# Fitting a helical minibinder to a MarR regulator

How can one binder helix complement a surface that is greasy in one place and charged in the next? That is the problem posed by this site on a MarR family transcriptional regulator from Eubacterium. Every structure and outcome here is computed, and none has been checked by experiment.

Target sequence: MDDKKKYYEEKAKELLNFNMMAKQSKMSDNLHKMARGEAIMLECLAHSDNGLMPNEIAKSAHVSTARVAAFLKAVEKKGYIQRISLEGDRRKVNIVLTDIGWDAVKDRRERMLKGVVAYLERLGEEDTENLLRILEKTRTIMKENNDMKGKQ

Starting binder, 91 residues: SDEEERRQEYLRLVVRYGRNRYLARRFRRRLIREGKIENPEAKRIFQELERLFERIGKILAKGPANLTEEEWKELRRMFREVQKLLKKLEQ

The two are predicted to dock like this:
Amino acid sequence: MDDKKKYYEEKAKELLNFNMMAKQSKMSDNLHKMARGEAIMLECLAHSDNGLMPNEIAKSAHVSTARVAAFLKAVEKKGYIQRISLEGDRRKVNIVLTDIGWDAVKDRRERMLKGVVAYLERLGEEDTENLLRILEKTRTIMKENNDMKGKQ
Amino acid sequence: SDEEERRQEYLRLVVRYGRNRYLARRFRRRLIREGKIENPEAKRIFQELERLFERIGKILAKGPANLTEEEWKELRRMFREVQKLLKKLEQ
Repeated sequence: MDDKKKYYEEKAKELLNFNMMAKQSKMSDNLHKMARGEAIMLECLAHSDNGLMPNEIAKSAHVSTARVAAFLKAVEKKGYIQRISLEGDRRKVNIVLTDIGWDAVKDRRERMLKGVVAYLERLGEEDTENLLRILEKTRTIMKENNDMKGKQ
Repeated sequence: SDEEERRQEYLRLVVRYGRNRYLARRFRRRLIREGKIENPEAKRIFQELERLFERIGKILAKGPANLTEEEWKELRRMFREVQKLLKKLEQ
């Protein structure tokens, strides 16, 4: 009878169930899902020094080329991006943020920050500190696992 | 190759152009909120930025293959000046 193994099994089930419930609530919100995907792809562009080709956006954001095409159509209509063809060769088209696109990225970052602040305020100071401590411990465990794999 | 290096430089300049115009607009909005937009130095800076952005935009619109060596040199100089002016506004 291993009480510690049973304890961790029960807590693992609780954690997995929590994550599954969170995913199911997201599936009912297609507009919210599309907005999150747009934000991820815009952030990829914001972090690129030279812009990105559509296939590079797909790779960096882990989305299909069809989703990238839909993204590009939507954000181009909003004026967030421009397409740069360097030789008239349409296979070498880089996507670059416009100044309006930078506004959109900044506004989304500010909204995200405000949301996290509001969540942490409800969590309270003590639980906020504990959350950050636990996240750092998790990061350390993940780094140790990667280092052991690299030595093998 | 020289052509690939010029393409990458051009792309970097286009990215900076958009970001610098965004920053200028944000600094203008801040100065308006603070009631400082009528400051003569601020007016001079925004007038020069607008002139620089207009000229940079025209040169970039030609595409990297159509830029002369003089235009490349002018672009680099103008981006340095834009950066200097934006730094003054940040302070």

The target offers nonpolar Ile84, Leu86 and Val96 on its strands and a loop, beside a polar loop bearing Asp49 and Asn50. A target helix adds Asp99, Trp102, Asp103 and Lys106. The binder meets these mainly through its helix 1. Each variant makes replacements in the binder and is compared with the reference, the best design so far.

## Both ends of the contact helix

What, is the predicted binding consequence of p.Arg12Gln/p.Arg26Phe/p.Pro64Phe? Decline, and a large one. In the reference, binder Arg26 pairs with target Glu110, Pro64 rests on target Leu86, and Arg12 only grazes the Asp49 loop. Phenylalanine cannot form that salt bridge, but the variant has no reliable modelled placement, so the cause stays open.

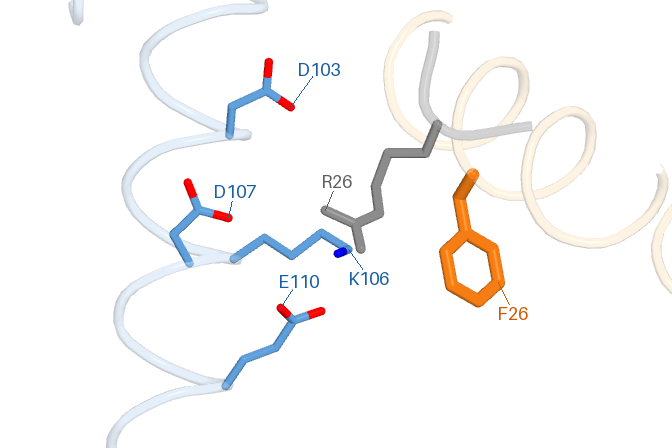
The p.Arg26Phe replacement near target Lys106 and Glu110, with the old side chain gray, the new one orange and target residues blue. Throughout, dashed lines are the polar contacts of just the one model drawn; the description keeps to bonds found in a majority of the models.

If we introduce p.Arg7Leu/p.Arg19Gln/p.Tyr22Phe, should we expect improvement? No, expect a steep decline. Binder Arg7 originally leans on target Leu86, Arg19 on Trp102, and Tyr22 on Asp99, Trp102, Asp103 and Lys106. The variant, whose position is uncertain, sheds two positive charges and a hydroxyl, which may suit this acid-rich site poorly.

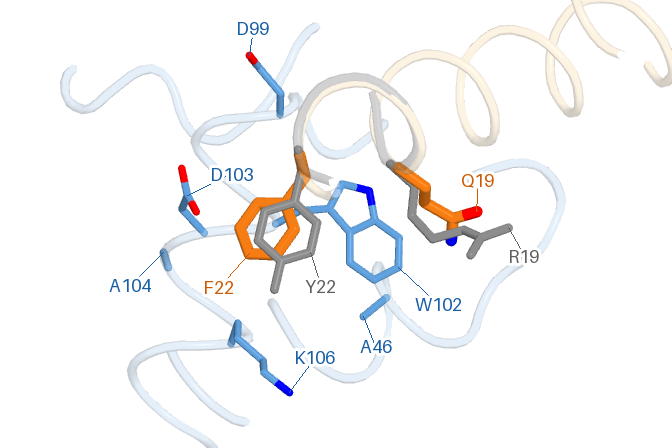
The p.Tyr22Phe and p.Arg19Gln replacements, overlaid on the reference pose near target Asp99, Trp102 and Asp103.

With p.Arg7Leu/p.Tyr10Ile/p.Arg25Tyr, does the binder hold on any differently? Yes, it is predicted to lose much of its hold, and no clear arrangement emerges. Binder Tyr10 covers target Ile84 and Leu86 in the reference, while Arg25 forms salt bridges with Asp99 and Asp103. Losing that charge is a plausible cause, though the other replacements may contribute.

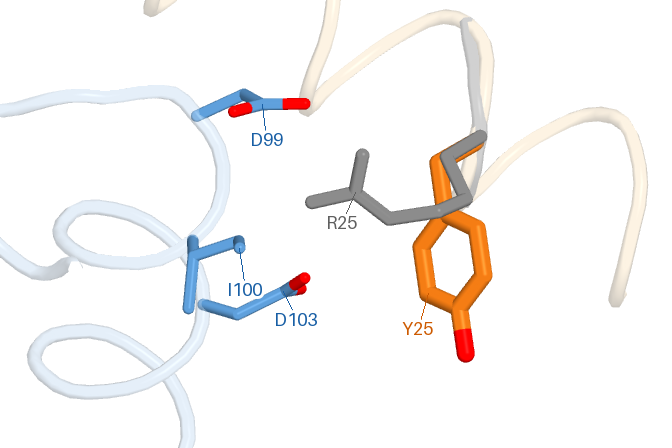
The p.Arg25Tyr replacement, overlaid on the reference pose near target Asp99 and Asp103.

## The central face of helix 1

Does p.Val14Leu/p.Val15Met/p.Tyr22Ala make this a better binder? No, a much worse one in the prediction, with no dependable docking. Both binder valines touch target Val96 in the reference, and Val15 also meets Asp49 and Asn50. Methionine may crowd that spot, while alanine removes the ring that lay along the target helix.

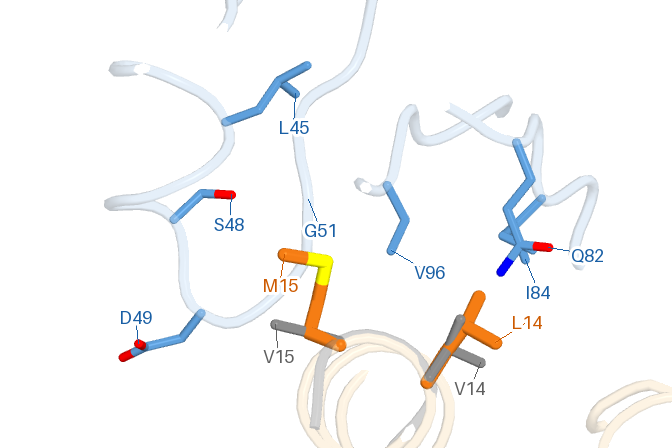
The p.Val15Met and p.Val14Leu replacements, overlaid on the reference pose near target Asp49, Ile84 and Val96.

Would p.Arg7Lys/p.Arg19Lys/p.Tyr22His be preferred over the reference? Yes, it is predicted to bind better. The binder's lysines keep both the positive charge and the contacts with target Leu86 and Trp102. His22 retains tyrosine's neighbours and adds a hydrogen bond to target Asp103. Its compact ring, with a nitrogen donor, may explain the gain, although no replacement is tested alone. This variant becomes the reference.

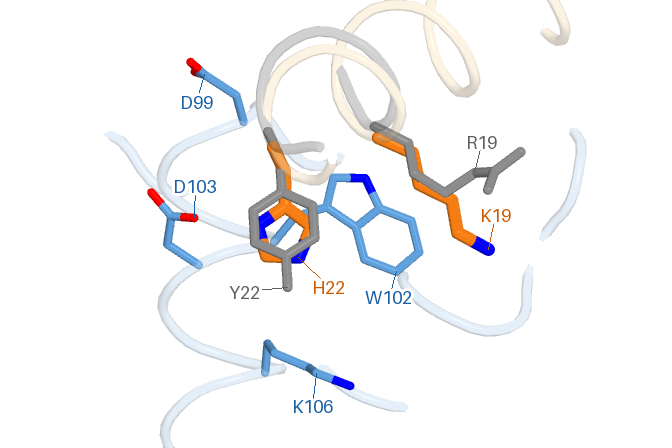
The p.Tyr22His and p.Arg19Lys replacements beside target Asp99, Trp102, Asp103 and Lys106.

What is the expected effect on binding of p.His22Tyr/p.Arg25Glu/p.Arg26Gly? A large decline. Binder Tyr22 now hydrogen-bonds to target Lys106 and Arg109 but leaves Asp99 and Asp103. Glu25 and Gly26 lose the arginines' salt bridges and merely brush Lys106. Elsewhere, binder Arg21 leaves Asp99, while Lys19 finds the backbone of target Ala46. Repulsion between Glu25 and the aspartates could drive this shift, and glycine may loosen the helix.

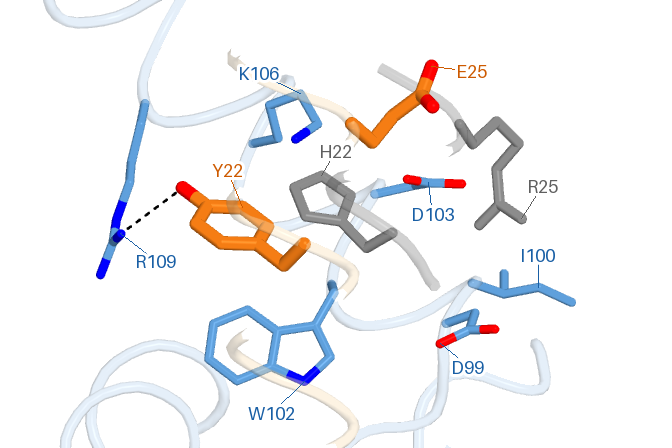
The p.His22Tyr and p.Arg25Glu replacements with target Asp99, Asp103, Lys106 and Arg109.

## The Asn50 loop and the aspartate pair

Should we expect p.Arg12Lys/p.Val15Ala/p.Ala65Val to improve the binder? No, expect far weaker binding, with the placement unresolved. Binder Arg12 and Ala65 have only glancing contacts in the reference, whereas Val15 sits between target Asp49, Asn50 and Val96. Alanine may leave that space underfilled.

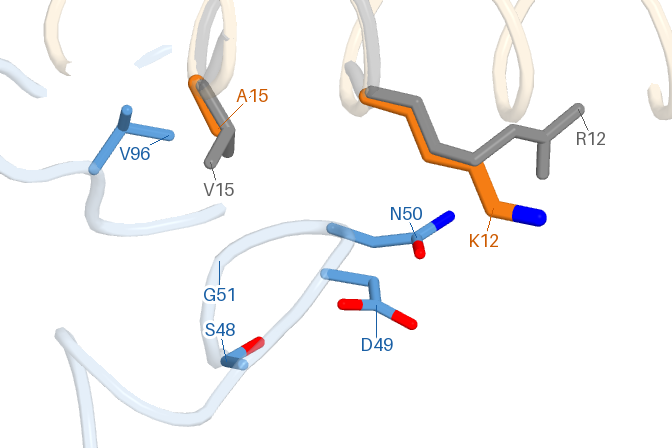
The p.Val15Ala and p.Arg12Lys replacements, overlaid on the reference pose near target Asp49, Asn50 and Val96.

Does p.Arg12Ala/p.Arg21Ile/p.Arg25Gln alter the binder's grip? Yes, the predicted grip is much poorer, and the complex is ill defined. In the reference, binder Arg21 and Arg25 both pair with target Asp99, and Arg25 also reaches Asp103. Neither isoleucine nor glutamine can balance those charges, a likely reason for the loss.

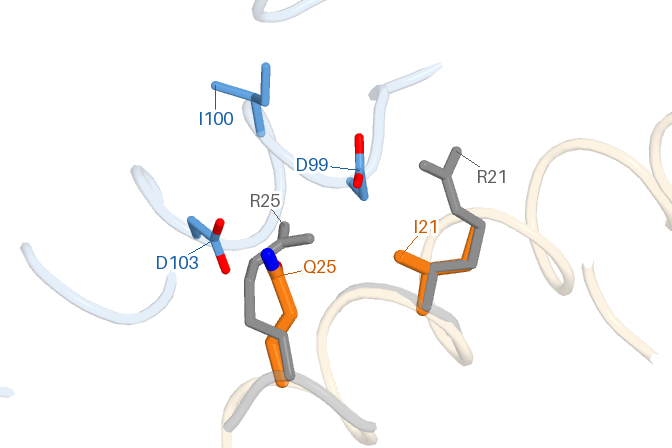
The p.Arg25Gln and p.Arg21Ile replacements, overlaid on the reference pose near target Asp99 and Asp103.

Is the binder better with p.Leu11Ala/p.Arg12Leu/p.Ala65Lys? No, it is computed to be far worse and finds no convincing seat. Binder Leu11 normally nestles among target Asn50, Ile84, Leu86 and Asn94. Alanine would bury much less of that surface, which probably matters more than the peripheral replacements.

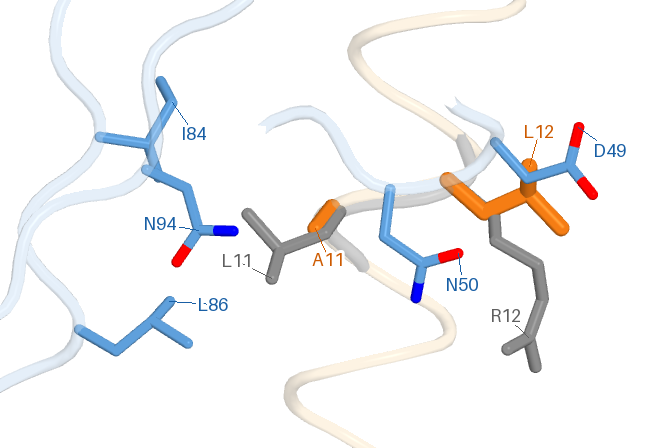
The p.Leu11Ala and p.Arg12Leu replacements, overlaid on the reference pose near target Asn50, Ile84 and Leu86.

Would we choose p.Lys7Gln/p.Leu11Arg/p.His22Met for engaging the target? No, the reference is predicted to bind far better. The new contacts are uncertain, but binder Arg11 would bring a charge against target Ile84 and Leu86, and Met22 cannot reproduce histidine's bond to Asp103. Gln7 also gives up a charge beside Leu86.

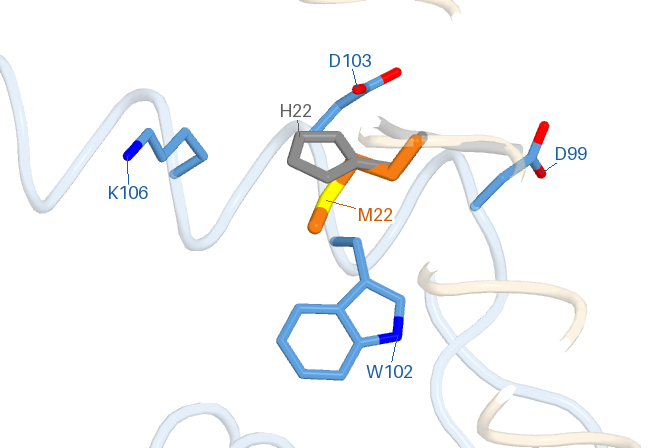
The p.His22Met replacement, overlaid on the reference pose near target Trp102 and Asp103.

## Along helix 1 and around its margins

How does p.Arg12Ala/p.Arg21Thr/p.Arg26Asn affect predicted binding? It declines sharply. Binder Thr21 still touches target Asp99 and Asn26 still touches Lys106, but the salt bridges to Asp99, Asp107 and Glu110 from these positions vanish. Ala12 skims the loop as arginine did. Touch alone apparently cannot make up for the combined loss of charge.

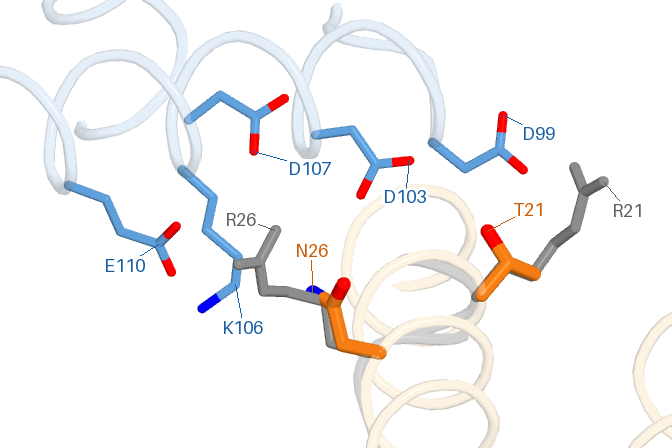
The p.Arg26Asn and p.Arg21Thr replacements with target Asp99, Lys106, Asp107 and Glu110.

If we introduce p.Val14His/p.Arg26Val/p.Ile37Val, is improvement expected? Yes, it is. Binder His14 keeps contact with target Ile84 but loses Val96. Val26 stays against target Lys106 without arginine's salt bridges, and position 37 remains off the interface. These contacts do not explain the gain. They do show that the bridges from position 26 are dispensable here, which casts more suspicion on losing Arg21 in the previous variant. This design becomes the reference.

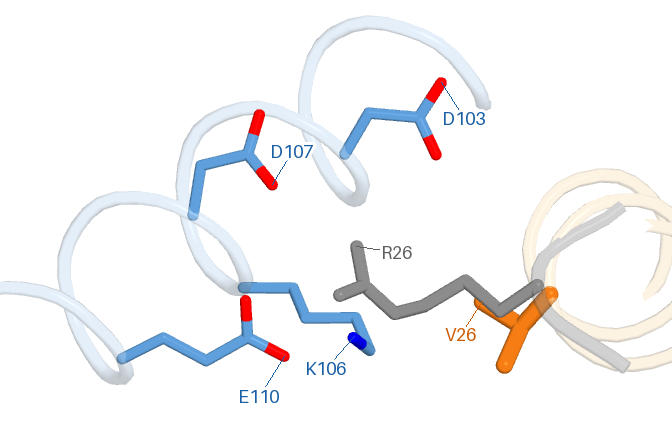
The p.Arg26Val replacement near target Lys106, Asp107 and Glu110.

Does the binder hold the target differently with p.Leu11Ser/p.Arg12His/p.Val15Gln? Yes, its modelled hold is much weaker, with no trustworthy orientation. Binder Leu11 and Val15 together cover the surface from target Leu86 to Val96 and the Asn50 loop. Polar serine and glutamine are probably poor substitutes against its nonpolar parts.

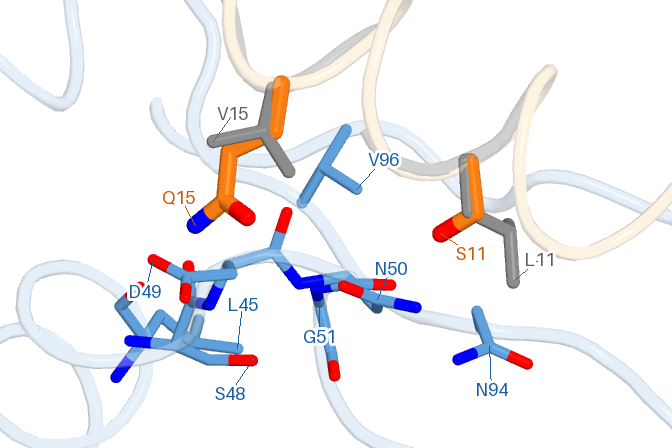
The p.Val15Gln and p.Leu11Ser replacements, overlaid on the reference pose near target Asn50, Asn94 and Val96.

Does p.Lys7Tyr/p.Arg12Gln/p.Lys19Val yield a better binder? No, a far worse one is predicted, and where it sits is unclear. Binder Lys7 lies on target Leu86 and pairs with Glu87 in the reference, while Lys19 lies against Trp102. Long, positively charged side chains may suit both spots, and the variant keeps neither.

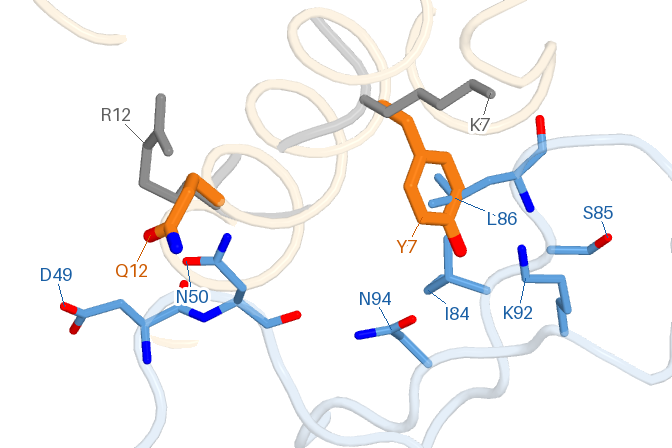
The p.Lys7Tyr and p.Arg12Gln replacements, overlaid on the reference pose near target Asp49, Asn50 and Leu86.

Would p.Phe27Asn/p.Ile32Glu/p.Lys73Glu be preferred? No, neither it nor the reference is predicted to bind meaningfully better. None of these binder positions touches the target consistently, before or after. Binder Arg25 settles against target Asp103 without appreciable benefit, and the reference stays.

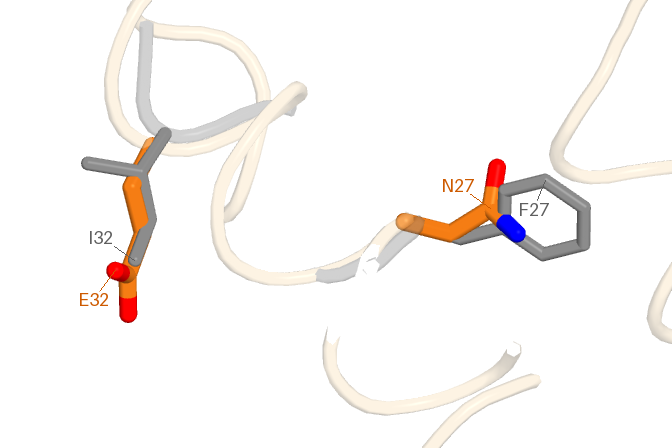
The p.Phe27Asn and p.Ile32Glu replacements, with no target residue close enough to draw.

## The whole interface

The best design carries p.Arg7Lys/p.Val14His/p.Arg19Lys/p.Tyr22His/p.Arg26Val/p.Ile37Val. It is predicted to bind far better than the starting design, with a confidently modelled interface.

Final sequence: SDEEERKQEYLRLHVRYGKNRHLARVFRRRLIREGKVENPEAKRIFQELERLFERIGKILAKGPANLTEEEWKELRRMFREVQKLLKKLEQ

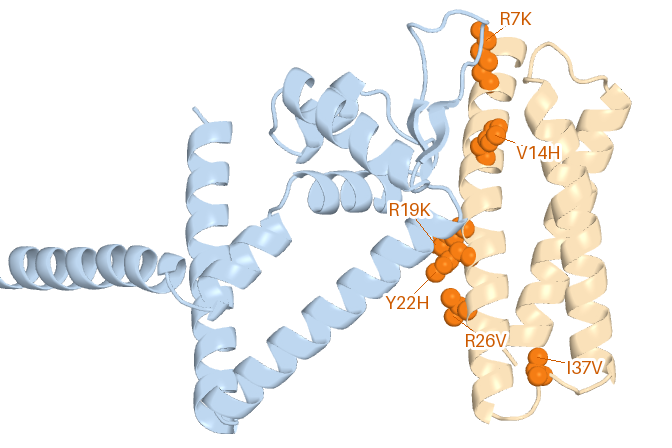
The final complex, with the target pale blue, the binder pale orange and side chains that differ from the start as orange spheres.

Because replacements always come in groups, each position's preference is an inference. Against the target's strands and loops, the predictions favor nonpolar binder Leu11 and Val15, flanked by Tyr10 over Ile84 and Leu86 and by Gln8 hydrogen-bonding to Asn50. Against the target helix, they favor binder Arg21 and Arg25 for the aspartates, with His22 bonding to Asp103. Lysine suits binder positions 7 and 19, while 14 accepts histidine and 26 accepts valine.

The predictions argue against shrinking Leu11 or Val15, making either polar, or removing positive charge opposite target Asp99 and Asp103. Every variant that replaces binder Arg12 also fares badly despite its slight contact, so the cautious choice is to keep it.